Designing a minibinder for a bacterial KANL3/Tex30 hydrolase-like domain

A site made mostly of loops poses a mixed chemical problem: backbone groups, serines and charged side chains lie beside prolines and aromatic rings, and a binder must cover the greasy parts without stranding the polar ones. The target here is a bacterial KANL3/Tex30 alpha/beta hydrolase-like domain-containing protein, and the binder has 88 residues. All structures and binding effects below are computed, not measured.

Target sequence: MRVVLGHGASGNAASMKPYVVGFKRRGIDAIAIDLPRGGAERAIPVFIKTSGRGHDVIGGGQSFGGRVASMAAIEADFGGLVLFSYPLHRPGFPDQLRTEHFPQIRCPTLFMSGDRDPFARIELLKEKIKLIPDARLEIFKGQGHGLLAVLDDALDVATDFIKQIK

Starting binder sequence: FPDFNLPLEPGESFAVEQEDRPKSALLRVAAAPGGFDEYREFLAQLRDDAPENEEITVEERLDGDGNLLVVIEVRYLTPEEAREARRR

The predicted pose of the binder on its target:
């Protein structure tokens, strides 16, 4: 299985280097993708062009990049999703949710989020992941949007999750 | 910024408060140096998902402790105002 990671809206593939290196040190084949600016829908075909399709692909990413991967998983039939700080709602607007596609996600899905994340109110996240048939949430107490301060712990959880996918 | 009272909790590096107004929303943001990446992502996603009927203005300053204090106004435009803004 190969992990393919999208970056946050303010970043690029290089900003995912700690995640890629951390997966490789854990024996997980991983790469990062440069995604276009300006919205998740335009990024989906770019993600899939590099990731390919099928159960050997684990999609994921940080923030925006994870959202793109979760949408791409529906079209490309990914074997799993690993989502670091999923941006559940538009920043500052918790009623503008990014969950419409959740019921269509068929693969095992891991959410890894801080409980102080302003992009994802934790009680809303706990509720909305139930729309995904096979979803798991790991909460990192005291963390905001981004998991770099606890990245080793998040990568350990993600690696165990990936190794359990059949 | 006469009474910017969005304090960061101990160990917290980013905080945001929203105030709704009749024709806008006001977002007050505080970011410690460890939260500057979070702030950049916040602003990028706010702008990327902005409908054409929104105009976003941002005022930033540093306080004496090196924190960013940010006031963001998201102004809701009439259709005519939105057309004018696109031509600028």
């Amino acid at each position: 299985m190969r992990v393919v990671l999208g970056h946050g809206a303010s970043g690029n593939a290089a900003s995912m280097k700690p995640y890629v290196v951390g997966f490789k040190r854990r024996g997980i084949d991983a790469i990062a993708i440069d995604l276009p600016r300006g919205g998740a829908e335009r990024a989906i075909p770019v993600f899939i062009k590099t990731s390919g399709r099928g159960h050997d692909v684990i999609g994921g990413g940080q923030s925006f990049g994870g959202r793109v991967a979760s949408m791409a998983a529906i079209e490309a039939d990914f074997g799993g999703l690993v989502l670091f700080s999923y941006p559940l709602h538009r920043p500052g607007f918790p009623d503008q949710l990014r969950t419409e596609h959740f019921p269509q996600i068929r693969c095992p899905t891991l959410f890894m989020s801080g409980d102080r994340d302003p992009f994802a109110r934790i009680e809303l996240l706990k509720e909305k992941i139930k729309l995904i048939p096979d979803a798991r949430l790991e909460i990192f107490k005291g963390q905001g949007h981004g998991l770099l301060a606890v990245l080793d712990d998040a990568l350990d959880v993600a690696t165990d999750f990936i190794k359990q996918i059949k | 910024f006469p009474d910017f009272n969005l304090p960061l909790e101990p160990g917290e590096s980013f905080a945001v408060e929203q105030e709704d107004r009749p024709k806008s929303a006001l977002l007050r943001v505080a970011a410690a140096p460890g939260g500057f990446d979070e702030y950049r992502e916040f602003l990028a996603q706010l702008r990327d998902d902005a409908p054409e009927n929104e105009e976003i203005t941002v005022e930033e300053r540093l306080d004496g402790d090196g924190n960013l204090l940010v006031v963001i106004e998201v102004r809701y435009l009439t259709p005519e105002e939105a057309r004018e803004a696109r031509r600028r």

The starting binder meets the target mainly through its first helix, using Glu38, Glu41, Phe42, Ala44, Gln45, Leu46 and Asp49, with further contacts from its strands. Each design makes one mutation in the current lead, meaning the best binder so far.

Predicted affinity with tyrosine in place of Pro51 turns out lower. This loop proline only grazes target Arg90. Tyrosine finds no lasting contact, and the backbone of binder Leu46 loses its hydrogen bond to that arginine, so the rigid proline may help position the nearby backbone.

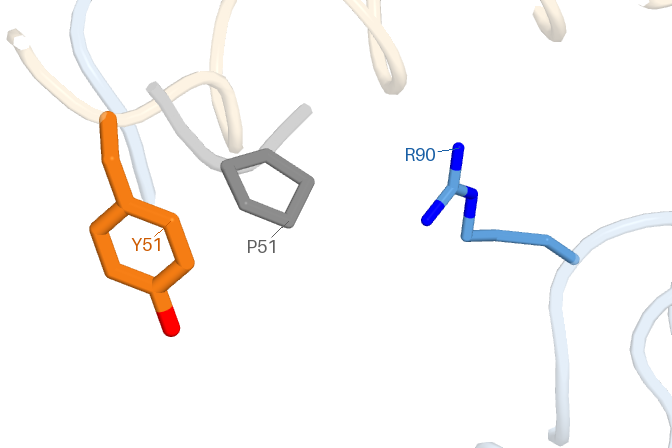
Tyrosine (orange) in place of Pro51 (gray), with target Arg90 (blue). Here and below, any dashes link polar atoms that lie close in one sampled model; the text goes by what most predictions agree on, which may be fewer bonds.

Phenylalanine in place of Glu41 greatly weakens predicted affinity. From the first helix, the glutamate hydrogen bonds to the backbone of target Ala9 and Ser10 and to the Ser10 and Ser63 side chains, while resting against Gly8 and Phe119. The mutant cannot be placed reliably, plausibly because a bulky ring offers these donors no oxygen to bond with.

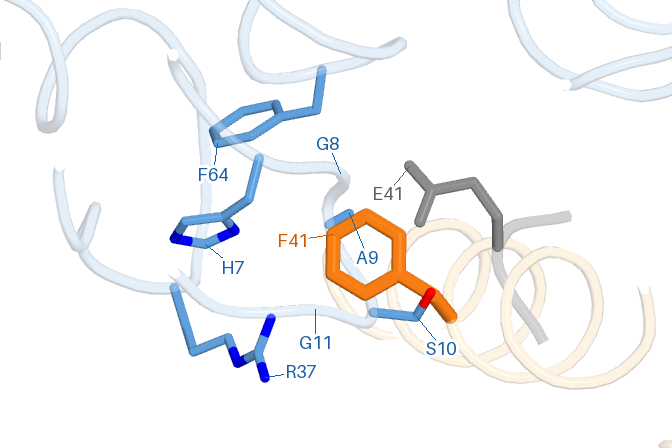
Phenylalanine in place of Glu41, overlaid on the lead's pose near target Gly8, Ala9, Ser10 and Phe64.

With glutamine in place of Glu54, modelled affinity probably sinks far below the current lead's. The glutamate, on the third strand, forms a salt bridge with target Arg90, whereas the mutant has no dependable binding geometry. Glutamine is nearly the same size but neutral, which points to the charge as the important feature.

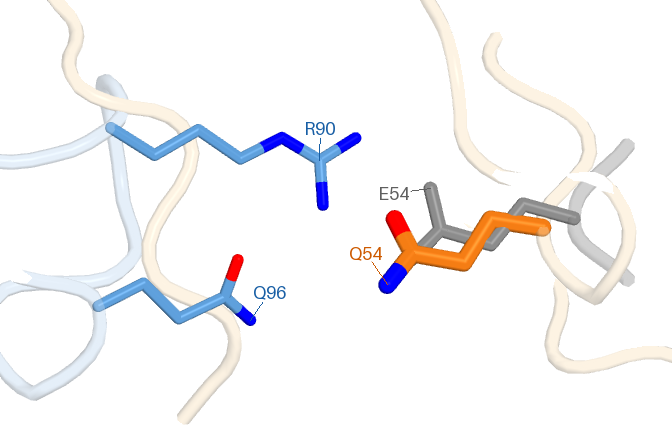
Glutamine in place of Glu54, overlaid on the lead's pose near target Arg90 and Gln96.

Glutamate in place of Leu46 is computed to be strongly affinity-reducing. This first-helix leucine lies against target Phe93, and its backbone hydrogen bonds to target Arg90. How the mutant would sit is uncertain, but a carboxylate is costly to remove from water and probably a poor neighbour for the aromatic ring.

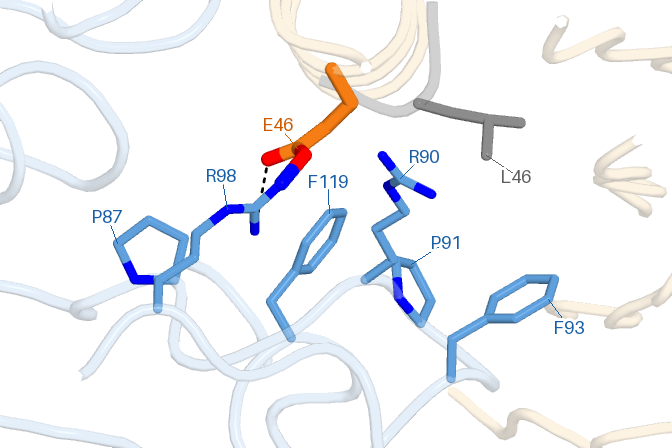
Glutamate in place of Leu46, with target Arg90, Pro91, Phe93 and Arg98.

Expected affinity with isoleucine in place of Glu41 comes out far lower, and no convincing complex emerges. Isoleucine is smaller than phenylalanine but equally unable to accept hydrogen bonds from target Ala9, Ser10 and Ser63. Lost polar contacts therefore seem a better explanation than ring bulk alone.

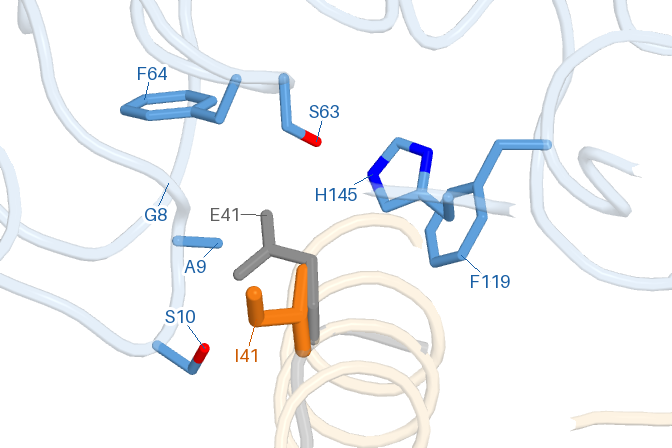
Isoleucine in place of Glu41, overlaid on the lead's pose near target Ala9, Ser10 and Ser63.

Tyrosine in place of Leu46 sharply weakens modelled affinity. An aromatic ring could in principle take over the leucine's contact with target Phe93, yet this design has no trustworthy placement. Together with the glutamate result, that suggests a need for a nonpolar side chain of modest size.

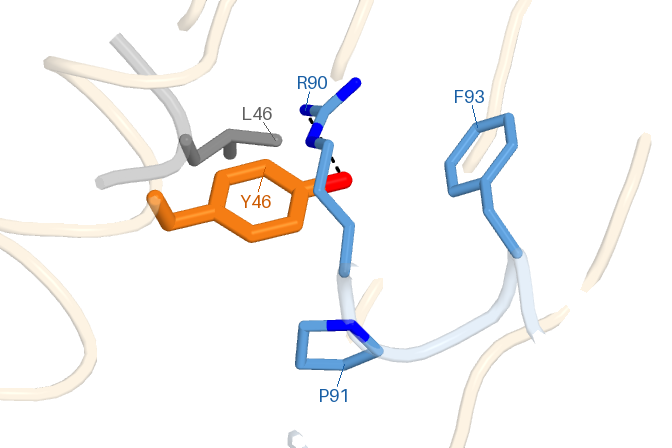
Tyrosine in place of Leu46, with target Arg90, Pro91 and Phe93.

The design with proline in place of Glu54 is predicted to fall far below the current lead in affinity. Its position on the target is unresolved. Like glutamine, proline cannot form the salt bridge with target Arg90, and its lack of a backbone NH may also disturb the strand.

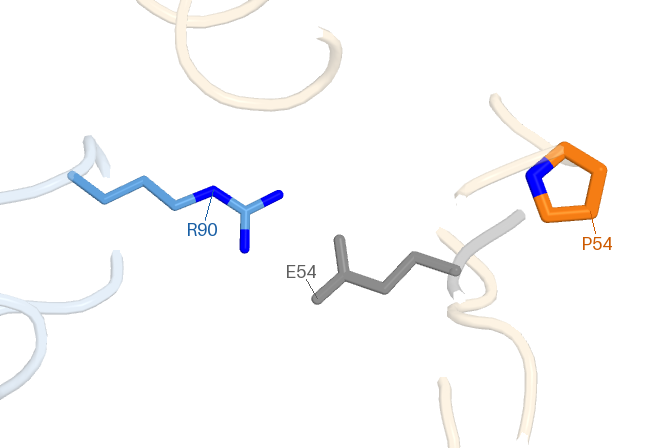
Proline in place of Glu54, overlaid on the lead's pose near target Arg90.

Arginine in place of Gln18 is classed as affinity-enhancing in the predictions. The glutamine, on the first strand, only brushes target Gly92, Phe93 and Pro94. Arginine lies against Phe93 and forms a salt bridge with target Asp95, while binder Asp48 gains contact with target Gly38. A long chain with a positive tip appears to suit a loop that presents both a ring and an acid. This design becomes the current lead, and Arg18 is carried forward.

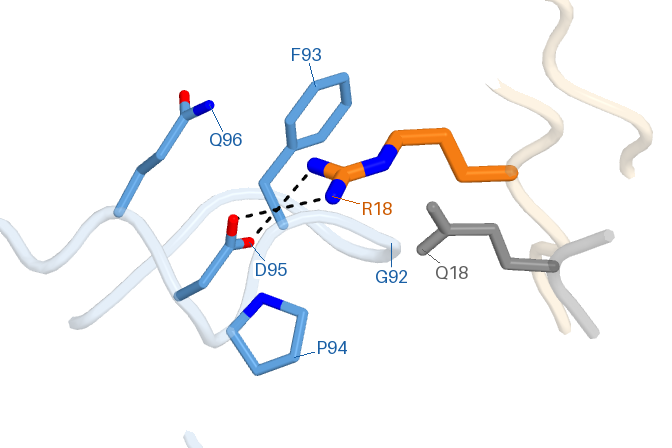
Arginine in place of Gln18, with target Gly92, Phe93, Pro94 and Asp95.

Computed affinity with histidine in place of Glu38 turns out much lower. In the current lead, this first-helix glutamate touches target Pro118 and His145 and hydrogen bonds to the His145 backbone. The mutant has no reliable arrangement on the target, so its contacts cannot show whether shape or lost bonding is responsible.

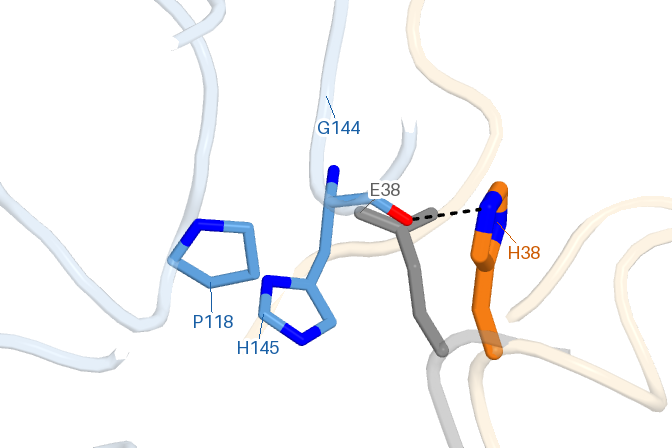
Histidine in place of Glu38, with target Pro118, Gly144 and His145.

Lysine in place of Glu41 is expected to weaken affinity severely, and it leaves the binding geometry in doubt. Lysine's ammonium group donates hydrogen bonds but cannot accept them. It is presumably mismatched with the groups on target Ala9, Ser10 and Ser63 that hold the glutamate.

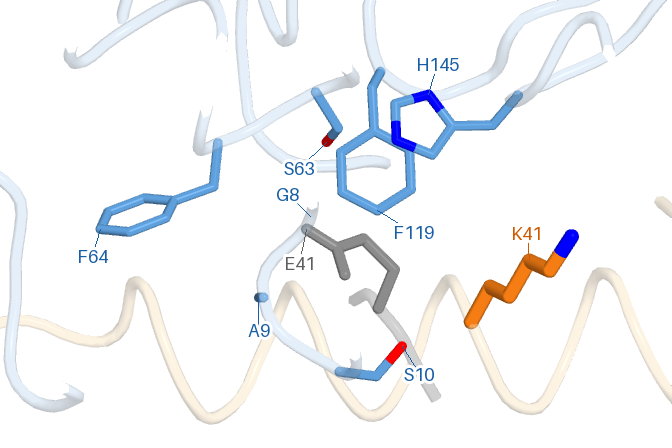
Lysine in place of Glu41, with target Gly8, Ala9, Ser10 and Ser63.

With valine in place of Gln45, predicted affinity probably drops below the current lead's. This first-helix glutamine hydrogen bonds to target Ser63 and Arg98 and rests on Phe119. Valine keeps the Phe119 contact and touches target Pro91 but makes neither bond, apparently an unfavorable exchange.

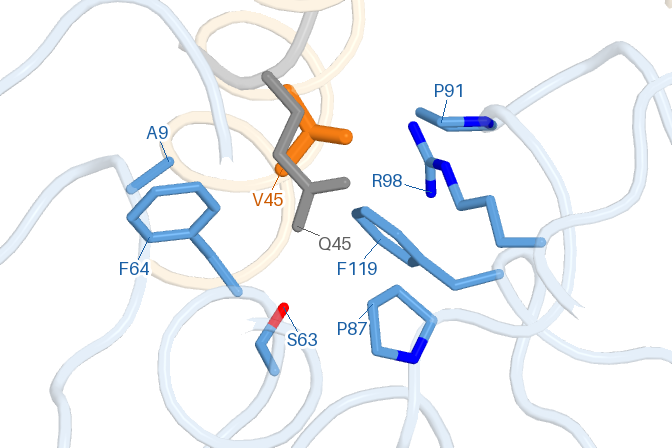
Valine in place of Gln45, with target Ser63, Pro91, Arg98 and Phe119.

Tyrosine in place of Phe42 is modelled as strongly affinity-reducing. The phenylalanine projects from the first helix against target Pro91 and Phe119. Adding just a hydroxyl leaves no credible docked structure, which suggests that this nonpolar patch has little room or no partner for a polar group.

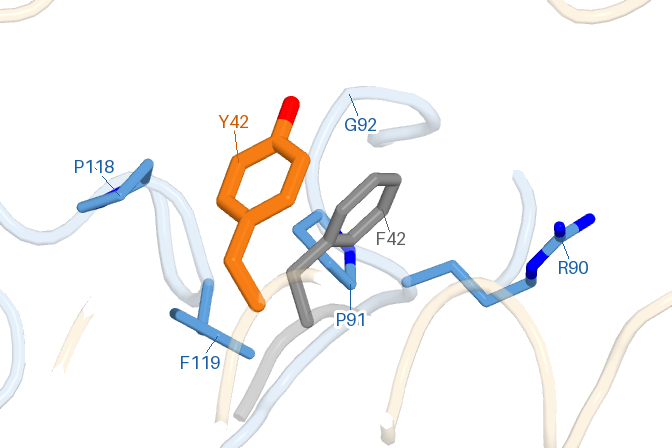
Tyrosine in place of Phe42, with target Pro91, Gly92 and Phe119.

Predicted affinity with histidine in place of Phe42 ends up far lower, with no secure placement. Histidine keeps a flat ring but is smaller and more polar, so the contact with target Pro91 and Phe119 seems to require more than aromatic character.

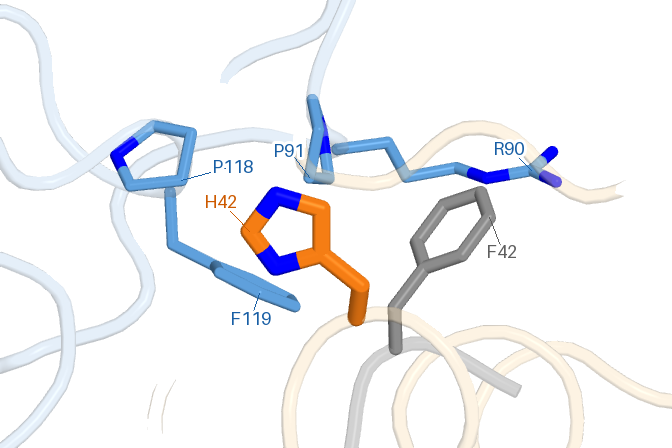
Histidine in place of Phe42, with target Pro91, Pro118 and Phe119.

Glutamate in place of Phe42 greatly weakens computed affinity. The binder shifts, and the glutamate leaves target Pro91 to hydrogen bond with Ser63, pair with Arg98 and lie against Pro87 and Phe119. Binder Glu12 gains a salt bridge with target Arg116, and binder Ser13 bonds to that arginine's backbone and touches target Pro118. Meanwhile, binder Phe14 loses target Pro118, and binder Arg18 loses target Phe93 and Asp95. The new contacts apparently cannot make up for those given up.

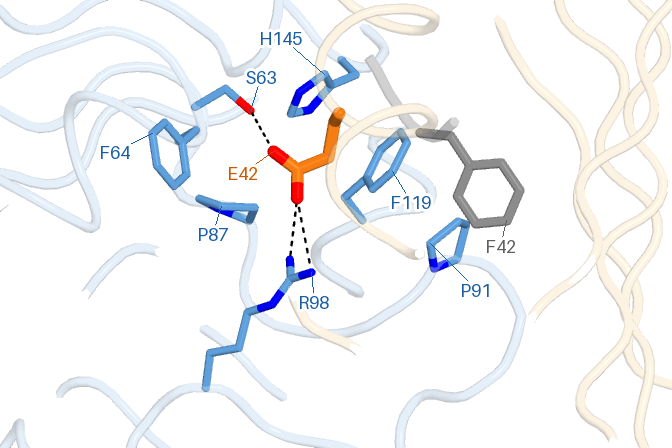
Glutamate in place of Phe42, with target Ser63, Pro87, Arg98 and Phe119.

With methionine in place of Glu38, modelled affinity probably stays level with the current lead's. Methionine still touches target Pro118 and His145, although the bond to the His145 backbone disappears and binder Glu41 loses its packing against target Ser63. That backbone bond thus looks dispensable, and histidine's difficulty may lie in putting a ring where a flexible chain fits. The lead keeps Glu38.

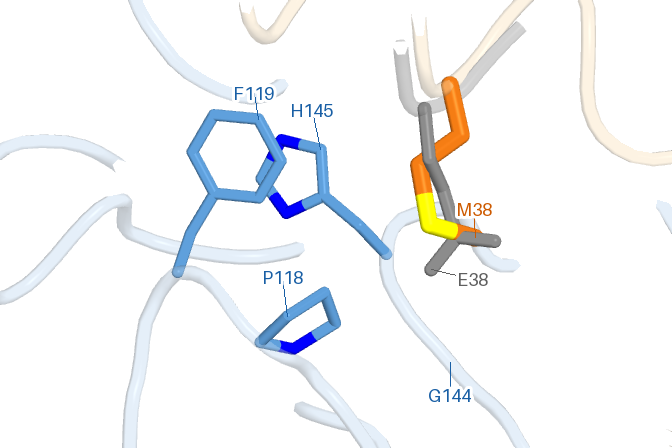
Methionine in place of Glu38, with target Pro118 and His145.

Glutamate in place of Gln45 is predicted to be affinity-neutral. The glutamine's hydrogen bonds to target Ser63 and Arg98 give way to a bond with the Phe64 backbone and a salt bridge with Arg98, and packing moves from target Phe119 to Pro87 and Pro91. One polar network seems to substitute for another, and Gln45 stays.

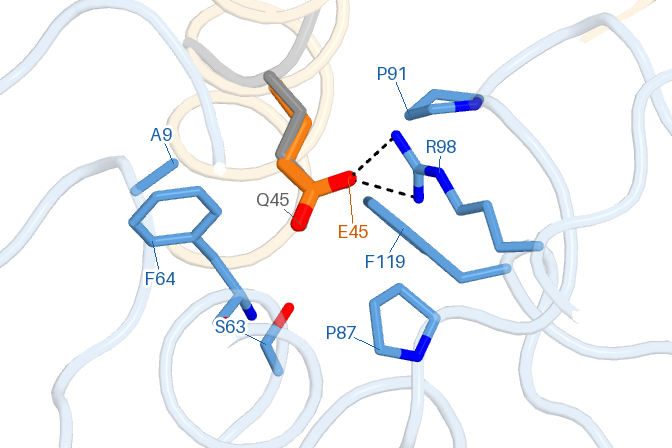
Glutamate in place of Gln45, with target Phe64, Pro87, Pro91 and Arg98.

Expected affinity with leucine in place of Gln45 turns out lower. Leucine nestles against target Ala9, Phe64, Pro91 and Phe119, but the hydrogen bonds are gone, and binder Asp48 loses touch with target Gly38. As with valine, nonpolar contact appears not to compensate for leaving polar partners unserved.

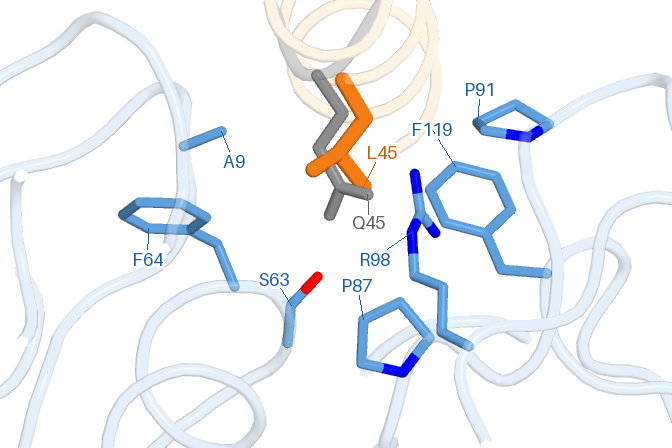
Leucine in place of Gln45, with target Ala9, Phe64, Pro91 and Phe119.

Leucine in place of Ala50 improves predicted affinity. The loop alanine has no persistent contact with the target, and leucine only skims target Arg90, so the contacts do not explain the gain. The larger side chain might steady the binder's own loop. This design becomes the current lead.

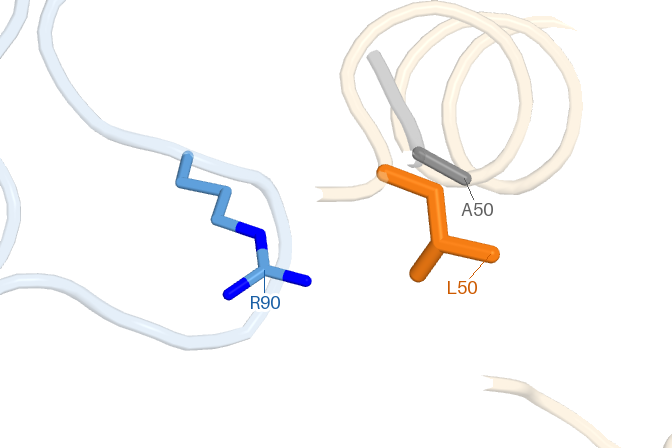
Leucine in place of Ala50, with target Arg90.

The best design overall carries arginine in place of Gln18 and leucine in place of Ala50. It is predicted to bind far better than the starting binder, and its interface is modelled with confidence.

Final binder sequence: FPDFNLPLEPGESFAVEREDRPKSALLRVAAAPGGFDEYREFLAQLRDDLPENEEITVEERLDGDGNLLVVIEVRYLTPEEAREARRR

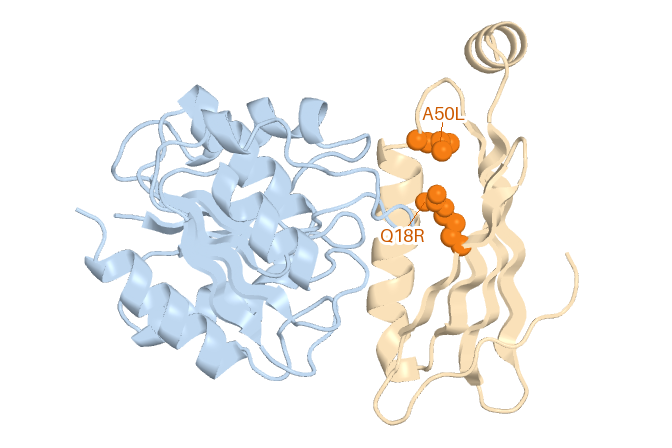
The final complex, with the target in pale blue, the binder in pale orange and the side chains that differ from the start as orange spheres.

For this target, the predictions favor a helix that sets polar and nonpolar side chains side by side. Binder position 41 needs a hydrogen bond acceptor facing target Ala9, Ser10 and Ser63, and glutamate is preferred to every replacement tried. Position 42 calls for phenylalanine against target Pro91 and Phe119, and position 45 for glutamine or glutamate reaching target Arg98. Position 38 accepts the flexible chains of glutamate and methionine. Leucine is favored at 46, although it is not among the final design's steady contacts.

Around that helix, the predictions favor complementary charges: binder Glu54 with target Arg90, and binder Arg18 with target Asp95 beside Phe93. The final model also pairs binder Asp48 with target Arg37 and binder Asp49 with target Arg67 and Arg98, though no mutation tests these. In the binder's loop, Leu50 and Pro51 are preferred. The predictions argue against nonpolar or positive side chains at 41, more polar ones at 42, purely aliphatic ones at 45, histidine at 38, glutamate or tyrosine at 46, tyrosine at 51, and loss of the negative charge at 54.